Tuning a nanobody against ribosomal protein bS18

The starting design is a 113-residue nanobody, modeled against the small ribosomal subunit protein bS18 from Actinomycetota.

Target: MTRRVPNRRRRRPKGPKTIRKRPCPGCSQMKCDNTKVPYVDYKELDTLGRFISERGKIRSRRVTGACAQYQRRVAIAIKNAREMALLPYTKSPR

Starting nanobody: DVQLQASGGGSVQAGGSLRLSCVASQNIDSFLFMGWYRQVPGSQRERVALITDYNTLYAGSVEGRFTISRDNAKNSIYLQMNNLKPEDSAVYYCRAYSGREYWGQGTQVTVSS

Computed backbone of the complex, before any changes:
């Protein structure tokens, strides 16, 4: 008679194939050599903006994917930008 | 969603002036920064000017000639472009950033010799 559709949807392969750890945005490597971490200019708001939240807080490394040294350099640059009134210390939510 | 409407482009002789406007669909005081970018065909979009709550930044090539400003009551930013040069010819885009970026449509600026 009629064939039933017998199979439930198969489990998708758990694939890191579509989930990827990103290289460090500073050195472009999965694990940075400290000597290759670039200088961060406090006036490059395009770069710094990717490291701050809507509330103006510096995002954690889990979110940014930056190595420890690059994250530190970006954080220093953000603090300098705040002192120069280019970025806020805090921002009200929208 | 945030919408940005850019306008004010056109054609002008070298040495002339134009004023670009960008109107946002929400209060612009919620953005971390806004700005103007430009792009010529075949090139990457380049930053022209940024404005924050307290300060402005300019590309070196436009400093002294261009002035970015904002009017929070009108949810708008502006770019006053003076002493225009042929190399300023490009499509100009308005941008807003608040942890997520938003772009307006481009407005063409053409400066003839």
């Amino acid at each position: 008679m009629t064939r039933r559709v017998p199979n439930r949807r198969r489990r998708r392969p758990k694939g890191p194939k579509t989930i990827r750890k990103r290289p460090c945005p500073g050195c472009s490597q999965m694990k940075c050599d400290n000597t290759k971490v670039p200088y961060v200019d406090y006036k490059e708001l395009d770069t710094l903006g990717r490291f701050i939240s809507e509330r103006g807080k510096i995002r954690s490394r889990r979110v940014t994917g930056a190595c420890a040294q690059y994250q530190r350099r970006v954080a220093i640059a953000i603090k300098n930008a705040r002192e120069m009134a280019l970025l806020p210390y805090t921002k009200s939510p929208r | 969603d945030v919408q940005l409407q850019a306008s004010g482009g056109g054609s002008v002789q070298a040495g002339g002036s134009l004023r670009l406007s960008c109107v946002a669909s929400q209060n612009i005081d919620s953005f971390l920064f806004m700005g103007w970018y430009r792009q010529v065909p075949g090139s990457q979009r380049e930053r022209v000017a940024l404005i924050t709550d307290y300060n402005t930044l300019y590309a070196g090539s436009v400093e002294g000639r261009f002035t970015i400003s904002r009017d929070n009551a009108k949810n708008s930013i502006y770019l006053q472009m003076n002493n225009l040069k042929p190399e300023d010819s490009a499509v100009y885009y308005c941008r807003a950033y608040s942890g997520r970026e938003y772009w307006g449509q481009g407005t063409q600026v053409t400066v003839s010799s």

The nanobody's CDR1 lies along the target's C-terminal stretch and reaches across to target L45 and I52. CDR2 covers target L45 and M84 to L86, while CDR3 meets target D46, G49 and R59. Framework residues Y37 and R47 face an acidic patch formed by target E44 and D46. Numbering is sequential along each chain, with no antibody scheme, and every substitution is in the nanobody. All structures and binding outcomes here are computed predictions, not measurements.

What does F33V do in CDR1? Result: the candidate is predicted to bind much more weakly. F33 rests against target L45, and with valine the model finds no reliable pose. The smaller side chain probably cannot cover the same hydrophobic surface.

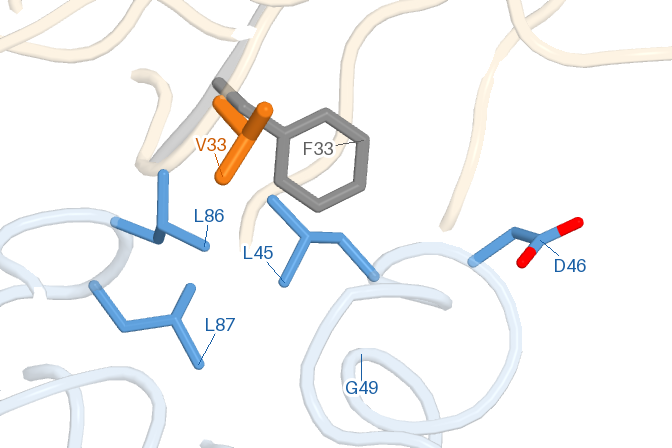
F33V near target L45, D46 and G49, with the old side chain gray, the new one orange and target residues blue. These views use one predicted model apiece and draw its polar contacts as dashes; a bond that most other predictions lack is treated as absent in the text.

How about S30L+F33L? Result: this pair underperforms in silico. S30 originally touches target R94, and F33 touches target L45, but the new placement is uncertain. Leucine may be an incomplete stand-in for the ring, though S30L could also contribute.

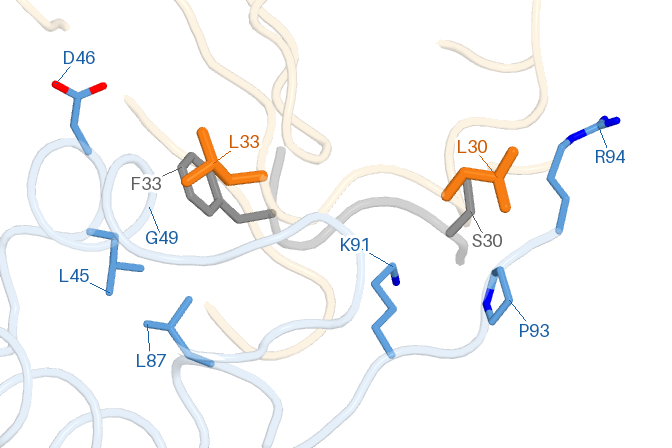
S30L+F33L with target L45, K91 and R94.

What happens with N55Y+S98Q+G99Y? Result: binding is predicted to be severely impaired. N55 hydrogen-bonds to the backbone of target M84, S98 grazes target E54, and the backbone of G99 bonds to target R59. All the replacements are larger, so crowding is plausible, but no dependable pose emerges to show where.

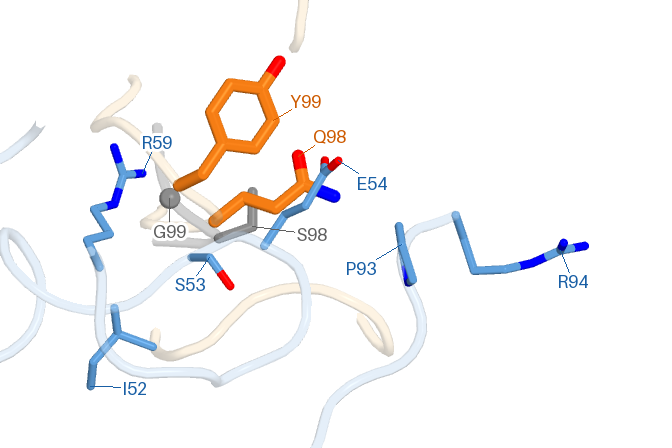
S98Q and G99Y near target I52, E54 and R59.

And L32A+T52V? Result: the combination is predicted to be strongly deleterious, with no settled pose. Alanine shortens a leucine that nestles among target I52, P88 and K91. Valine keeps the shape of T52, beside target L86, but lacks its hydroxyl. Either loss could matter.

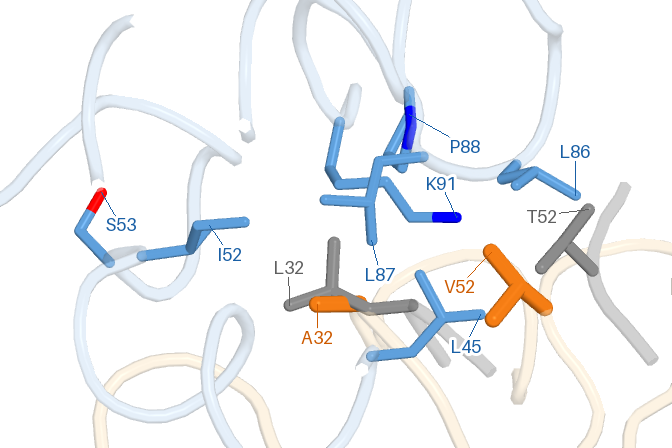
L32A+T52V with target I52, L86, P88 and K91.

What comes of L57V+Y97L+R100G? Result: the candidate is predicted to bind more weakly. L57 lies against target K43, L45 and L86, whereas valine only brushes the two leucines. L97 still touches target G49 but loses tyrosine's hydrogen bond to its backbone, and position 100 has no steady contact either way. N55 also loses its bond to target M84. These losses seem to outweigh small gains by T52 and Y54.

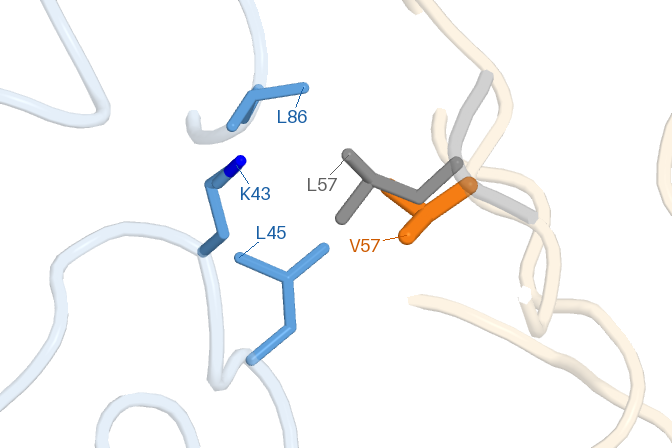
L57V beside target K43, L45 and L86.

How does D53T+Y54M+Y97R fare? Result: it is predicted to be roughly neutral. M54 takes over the contact with target A85, and R97 keeps the hydrogen bond to the backbone of target G49. The salt bridge from D53 to target K91 disappears, as does T52's packing on target L86. That bridge may be dispensable, or another substitution may compensate.

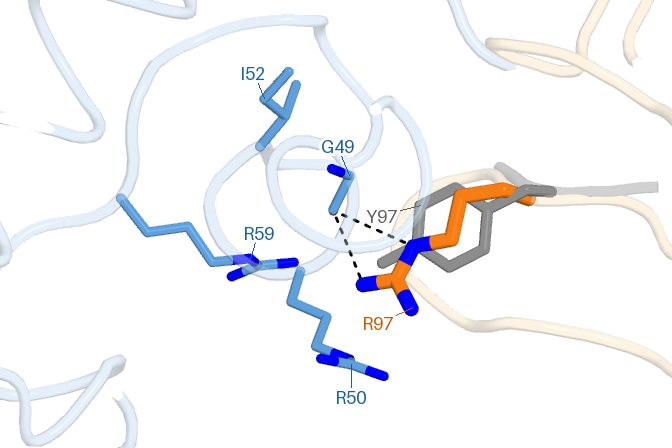
Y97R among target G49, R50, I52 and R59.

What about L32K+D53A+Y97W? Result: it underperforms badly in silico and yields no trustworthy pose. Lysine brings positive charge into L32's largely hydrophobic site next to target K91, just as alanine removes the acid paired with that residue. Tryptophan also adds bulk by target G49. Repulsion and crowding are both possible.

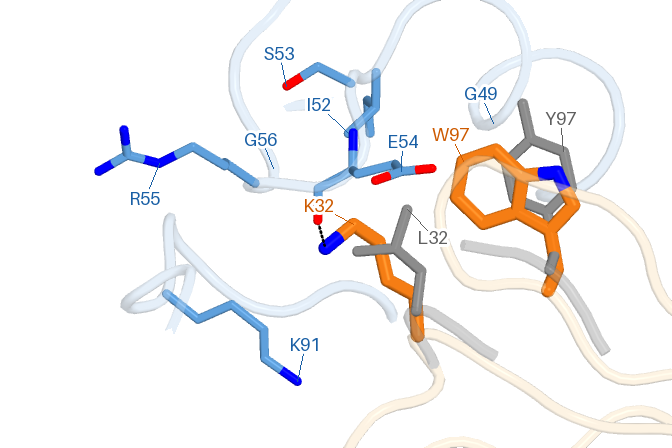
L32K and Y97W with target G49, I52 and K91.

What is the effect of F31W+T52I? Result: much weaker binding is predicted, and the pose is unresolved. F31 bonds to target K91 through its backbone, which tryptophan could in principle also do. Isoleucine enlarges T52 and removes its hydroxyl beside target L86. The two effects cannot be separated here.

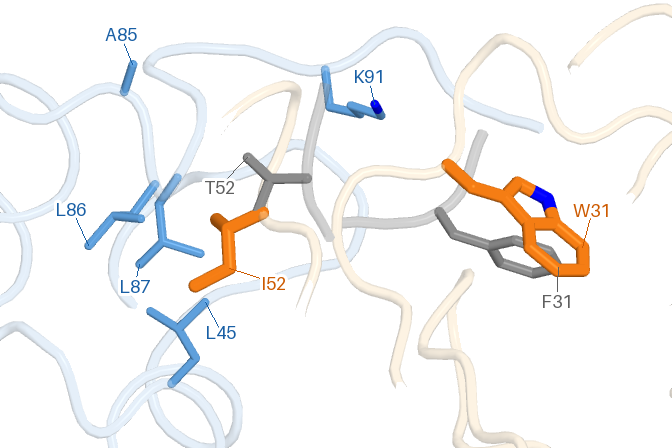
F31W+T52I laid onto the earlier design's pose, near target L86 and K91.

What does G99L do alone? Result: predicted binding is about unchanged. Glycine's backbone hydrogen bond to target R59 gives way to leucine packing against target E54. Elsewhere, the nanobody gains contacts along target A85 to L87, while Y37 loses its packing on target D46. The exchange looks even, so the start remains the best design so far.

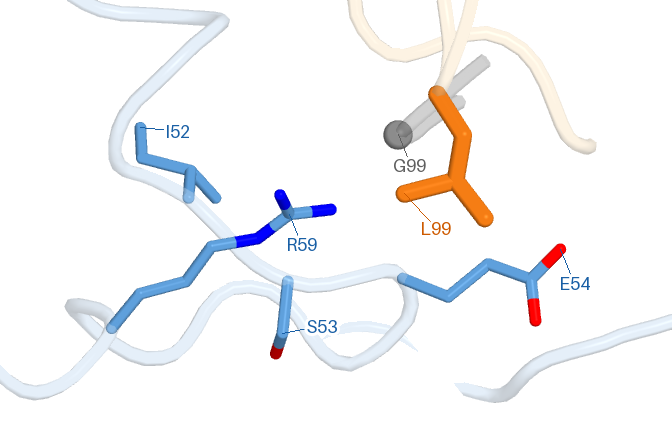
G99L near target E54 and R59.

How does F33N compare? Result: it is predicted to impair binding severely, leaving no credible pose. Asparagine offers target L45 a small polar amide in place of a broad nonpolar face. Together with the valine and leucine candidates, this suggests that the site needs the ring's size and hydrophobicity.

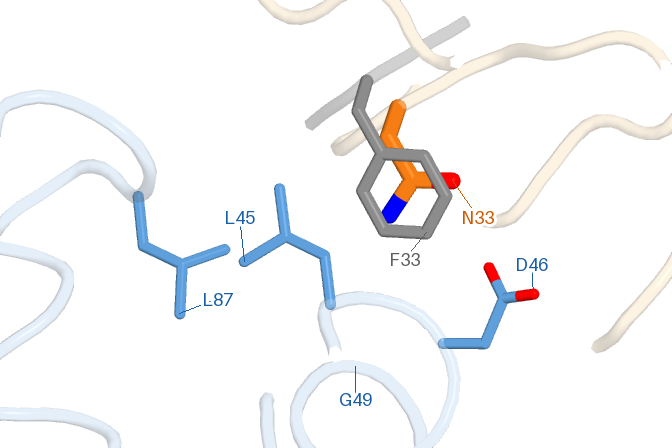
F33N with target L45, G49 and L87.

What follows from T52E+S98R? Result: the pair is predicted to be highly deleterious. Arginine might in principle pair with target E54, which S98 only skims, but the model cannot place the complex reliably. Glutamate's charge beside the hydrophobic target L86 is one possible cause.

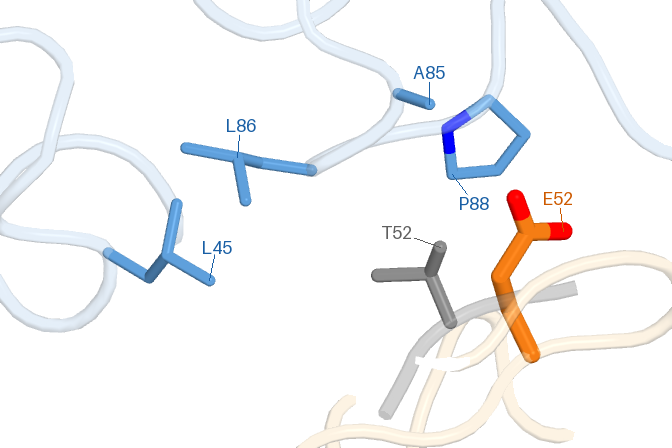
T52E near target L45, A85 and L86.

And T52N by itself? Result: this candidate is also predicted to bind far more weakly, with no convincing pose. Here the loss belongs to position 52 alone. Candidates carrying valine, isoleucine, glutamate or asparagine there all fare poorly, suggesting that the spot against target L86 wants both threonine's compact branched shape and its hydroxyl.

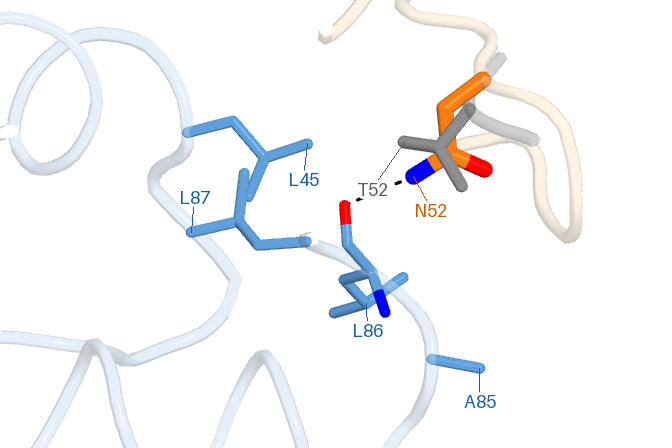
T52N beside target A85, L86 and L87.

What does R100S change? Result: the substitution is predicted to be neutral. Neither side chain makes lasting contact with the target, which fits the outcome. A new hydrogen bond from T52 to the backbone of target L86 brings no clear advantage.

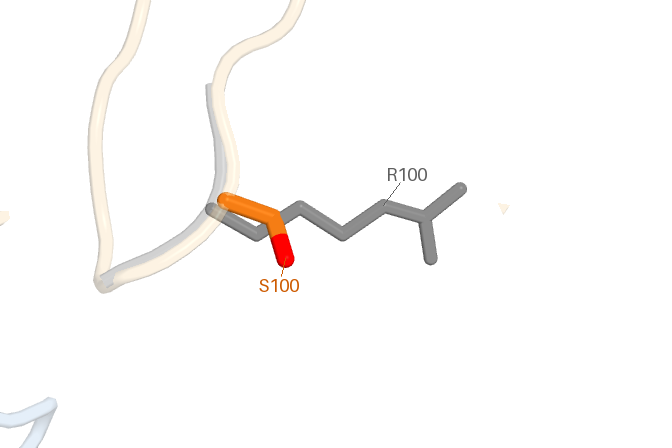
R100S, with no target residue close enough to be drawn.

How about R95T+Y102V? Result: it performs about the same in silico. Threonine gives up R95's salt bridge to target D46, but also removes a positive charge near target R50, and these effects may cancel. Position 102 stays off the interface. F33 gains contact with target D46, while S30 and F31 lose their hold on the target's tail. The start is still the best design so far.

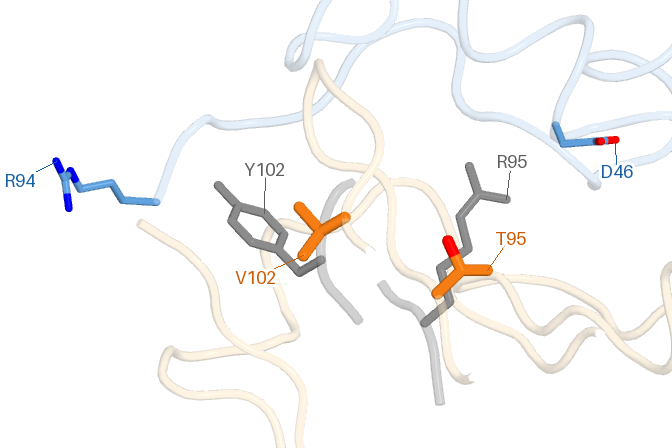
R95T+Y102V with target D46 and R94.

What happens with D29N+F31L? Result: the candidate is predicted to bind more tightly and becomes the best design so far. Both positions keep their backbone hydrogen bonds to target K91, and Y97 gains one to the backbone of target R50. The local contacts do not explain the improvement, and neither substitution can be credited alone.

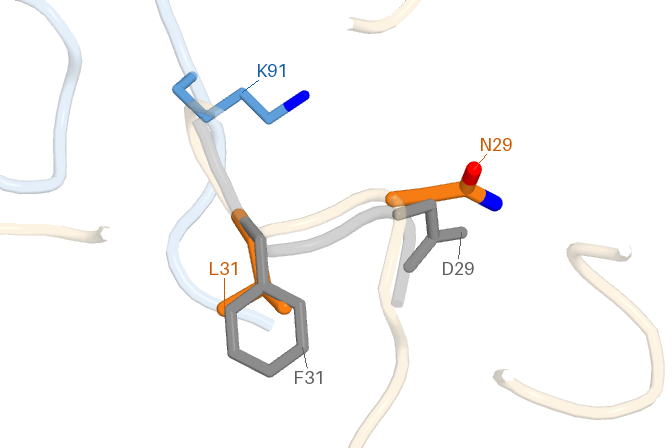
D29N+F31L next to target K91.

What does N55Q do on this new background? Result: it is predicted to improve binding and is carried forward. Glutamine preserves the hydrogen bond to the backbone of target M84 and the packing on target L86, while adding contact with target A85. Its extra methylene probably lets the same amide chemistry cover more surface.

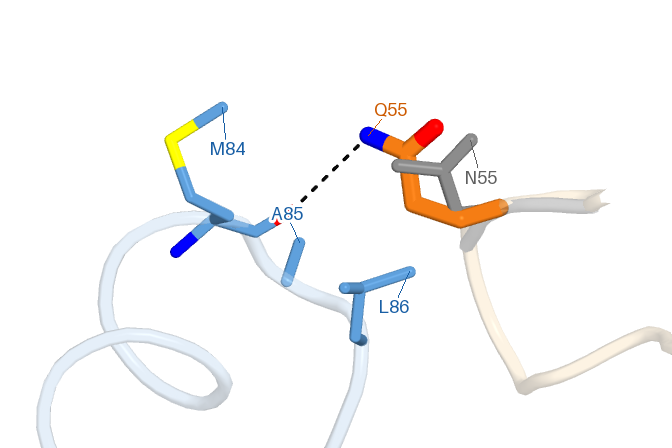
N55Q along target M84, A85 and L86.

What about Y97R, this time alone? Result: it outperforms the best design so far in silico and takes its place. Arginine retains the packing and backbone hydrogen bond at target G49, and trades the bond to target R50's backbone for packing against that residue. Its long, flexible chain may fit well enough to offset the like charge of nearby target R59. The same substitution was part of a neutral trio earlier, so context seems to matter.

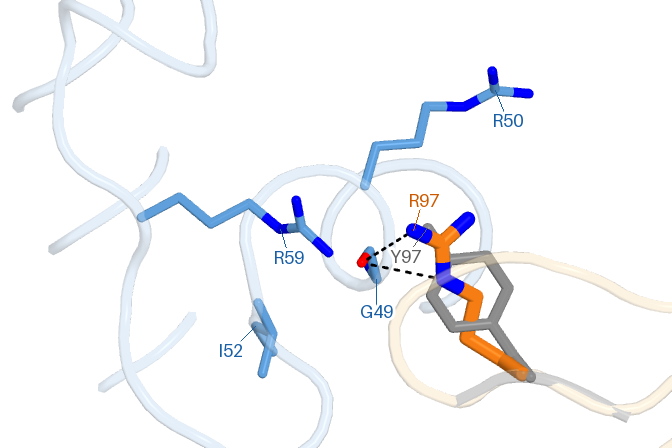
Y97R with target G49, R50 and R59.

How does L57E+S98K+G99L fare? Result: a large loss of binding is predicted, without a reliable pose, and the substitutions are dropped. Glutamate puts charge where L57 meets target L45 and L86, and lysine adds bulk where S98 grazes target I52 and E54. G99L was neutral on the starting design, so the other two are likelier causes.

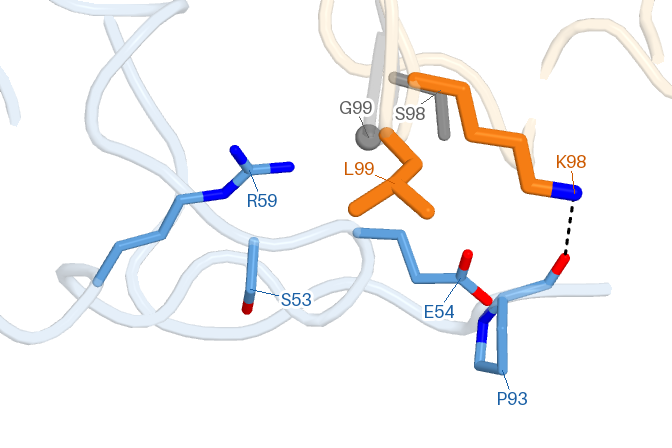
S98K and G99L near target S53, E54 and R59.

What comes of L50I+R95M+E101R? Result: the combination is predicted to be beneficial and is kept. I50 maintains the packing on target L45. M95 only grazes target D46, but R101 takes over the salt bridge from a position where glutamate had no steady contact. F33 gains contact with target G49, while R97 loses its hydrogen bond there and no longer sits close to target R59. Relocating the positive charge may help, though no substitution is isolated.

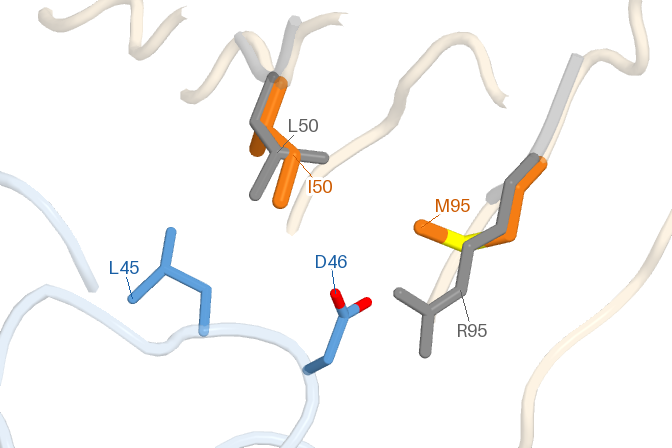
L50I and R95M beside target L45 and D46.

This candidate is the best overall. It carries D29N+F31L+L50I+N55Q+R95M+Y97R+E101R, has a confidently modeled interface, and is predicted to bind much more tightly than the start.

Final nanobody: DVQLQASGGGSVQAGGSLRLSCVASQNINSLLFMGWYRQVPGSQRERVAIITDYQTLYAGSVEGRFTISRDNAKNSIYLQMNNLKPEDSAVYYCMARSGRRYWGQGTQVTVSS

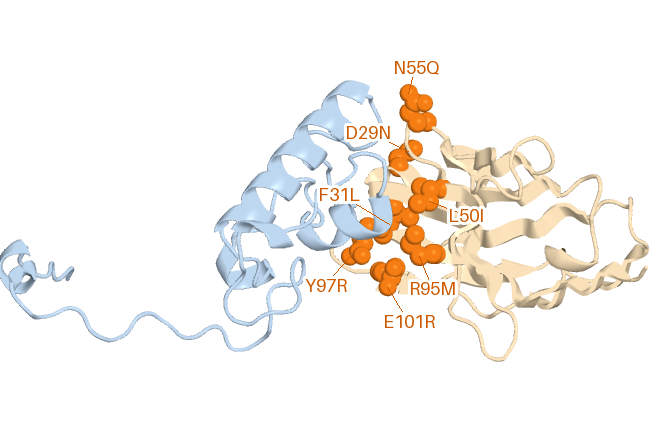
The final complex, with the target pale blue, the nanobody pale orange and side chains that differ from the start as orange spheres.

The predictions favor a binder that covers target L45 and L86 with well-fitted side chains: phenylalanine at nanobody position 33, threonine at 52, leucine at 57, and leucine or isoleucine at 50. Leucine at 32 fills the neighboring site by target I52 and P88. Around this core, they favor glutamine at 55 for the backbone of target M84, arginine at 97 against target G49 and R50, and a CDR1 backbone that bonds to target K91. The target's acidic patch is met by nanobody Y37, R47 and R101, while position 100 appears tolerant.

The predictions argue most clearly against smaller or polar residues at nanobody position 33 and against replacing T52. Shortening or charging L32 and L57 also looks unfavorable, although that evidence comes only from combined substitutions.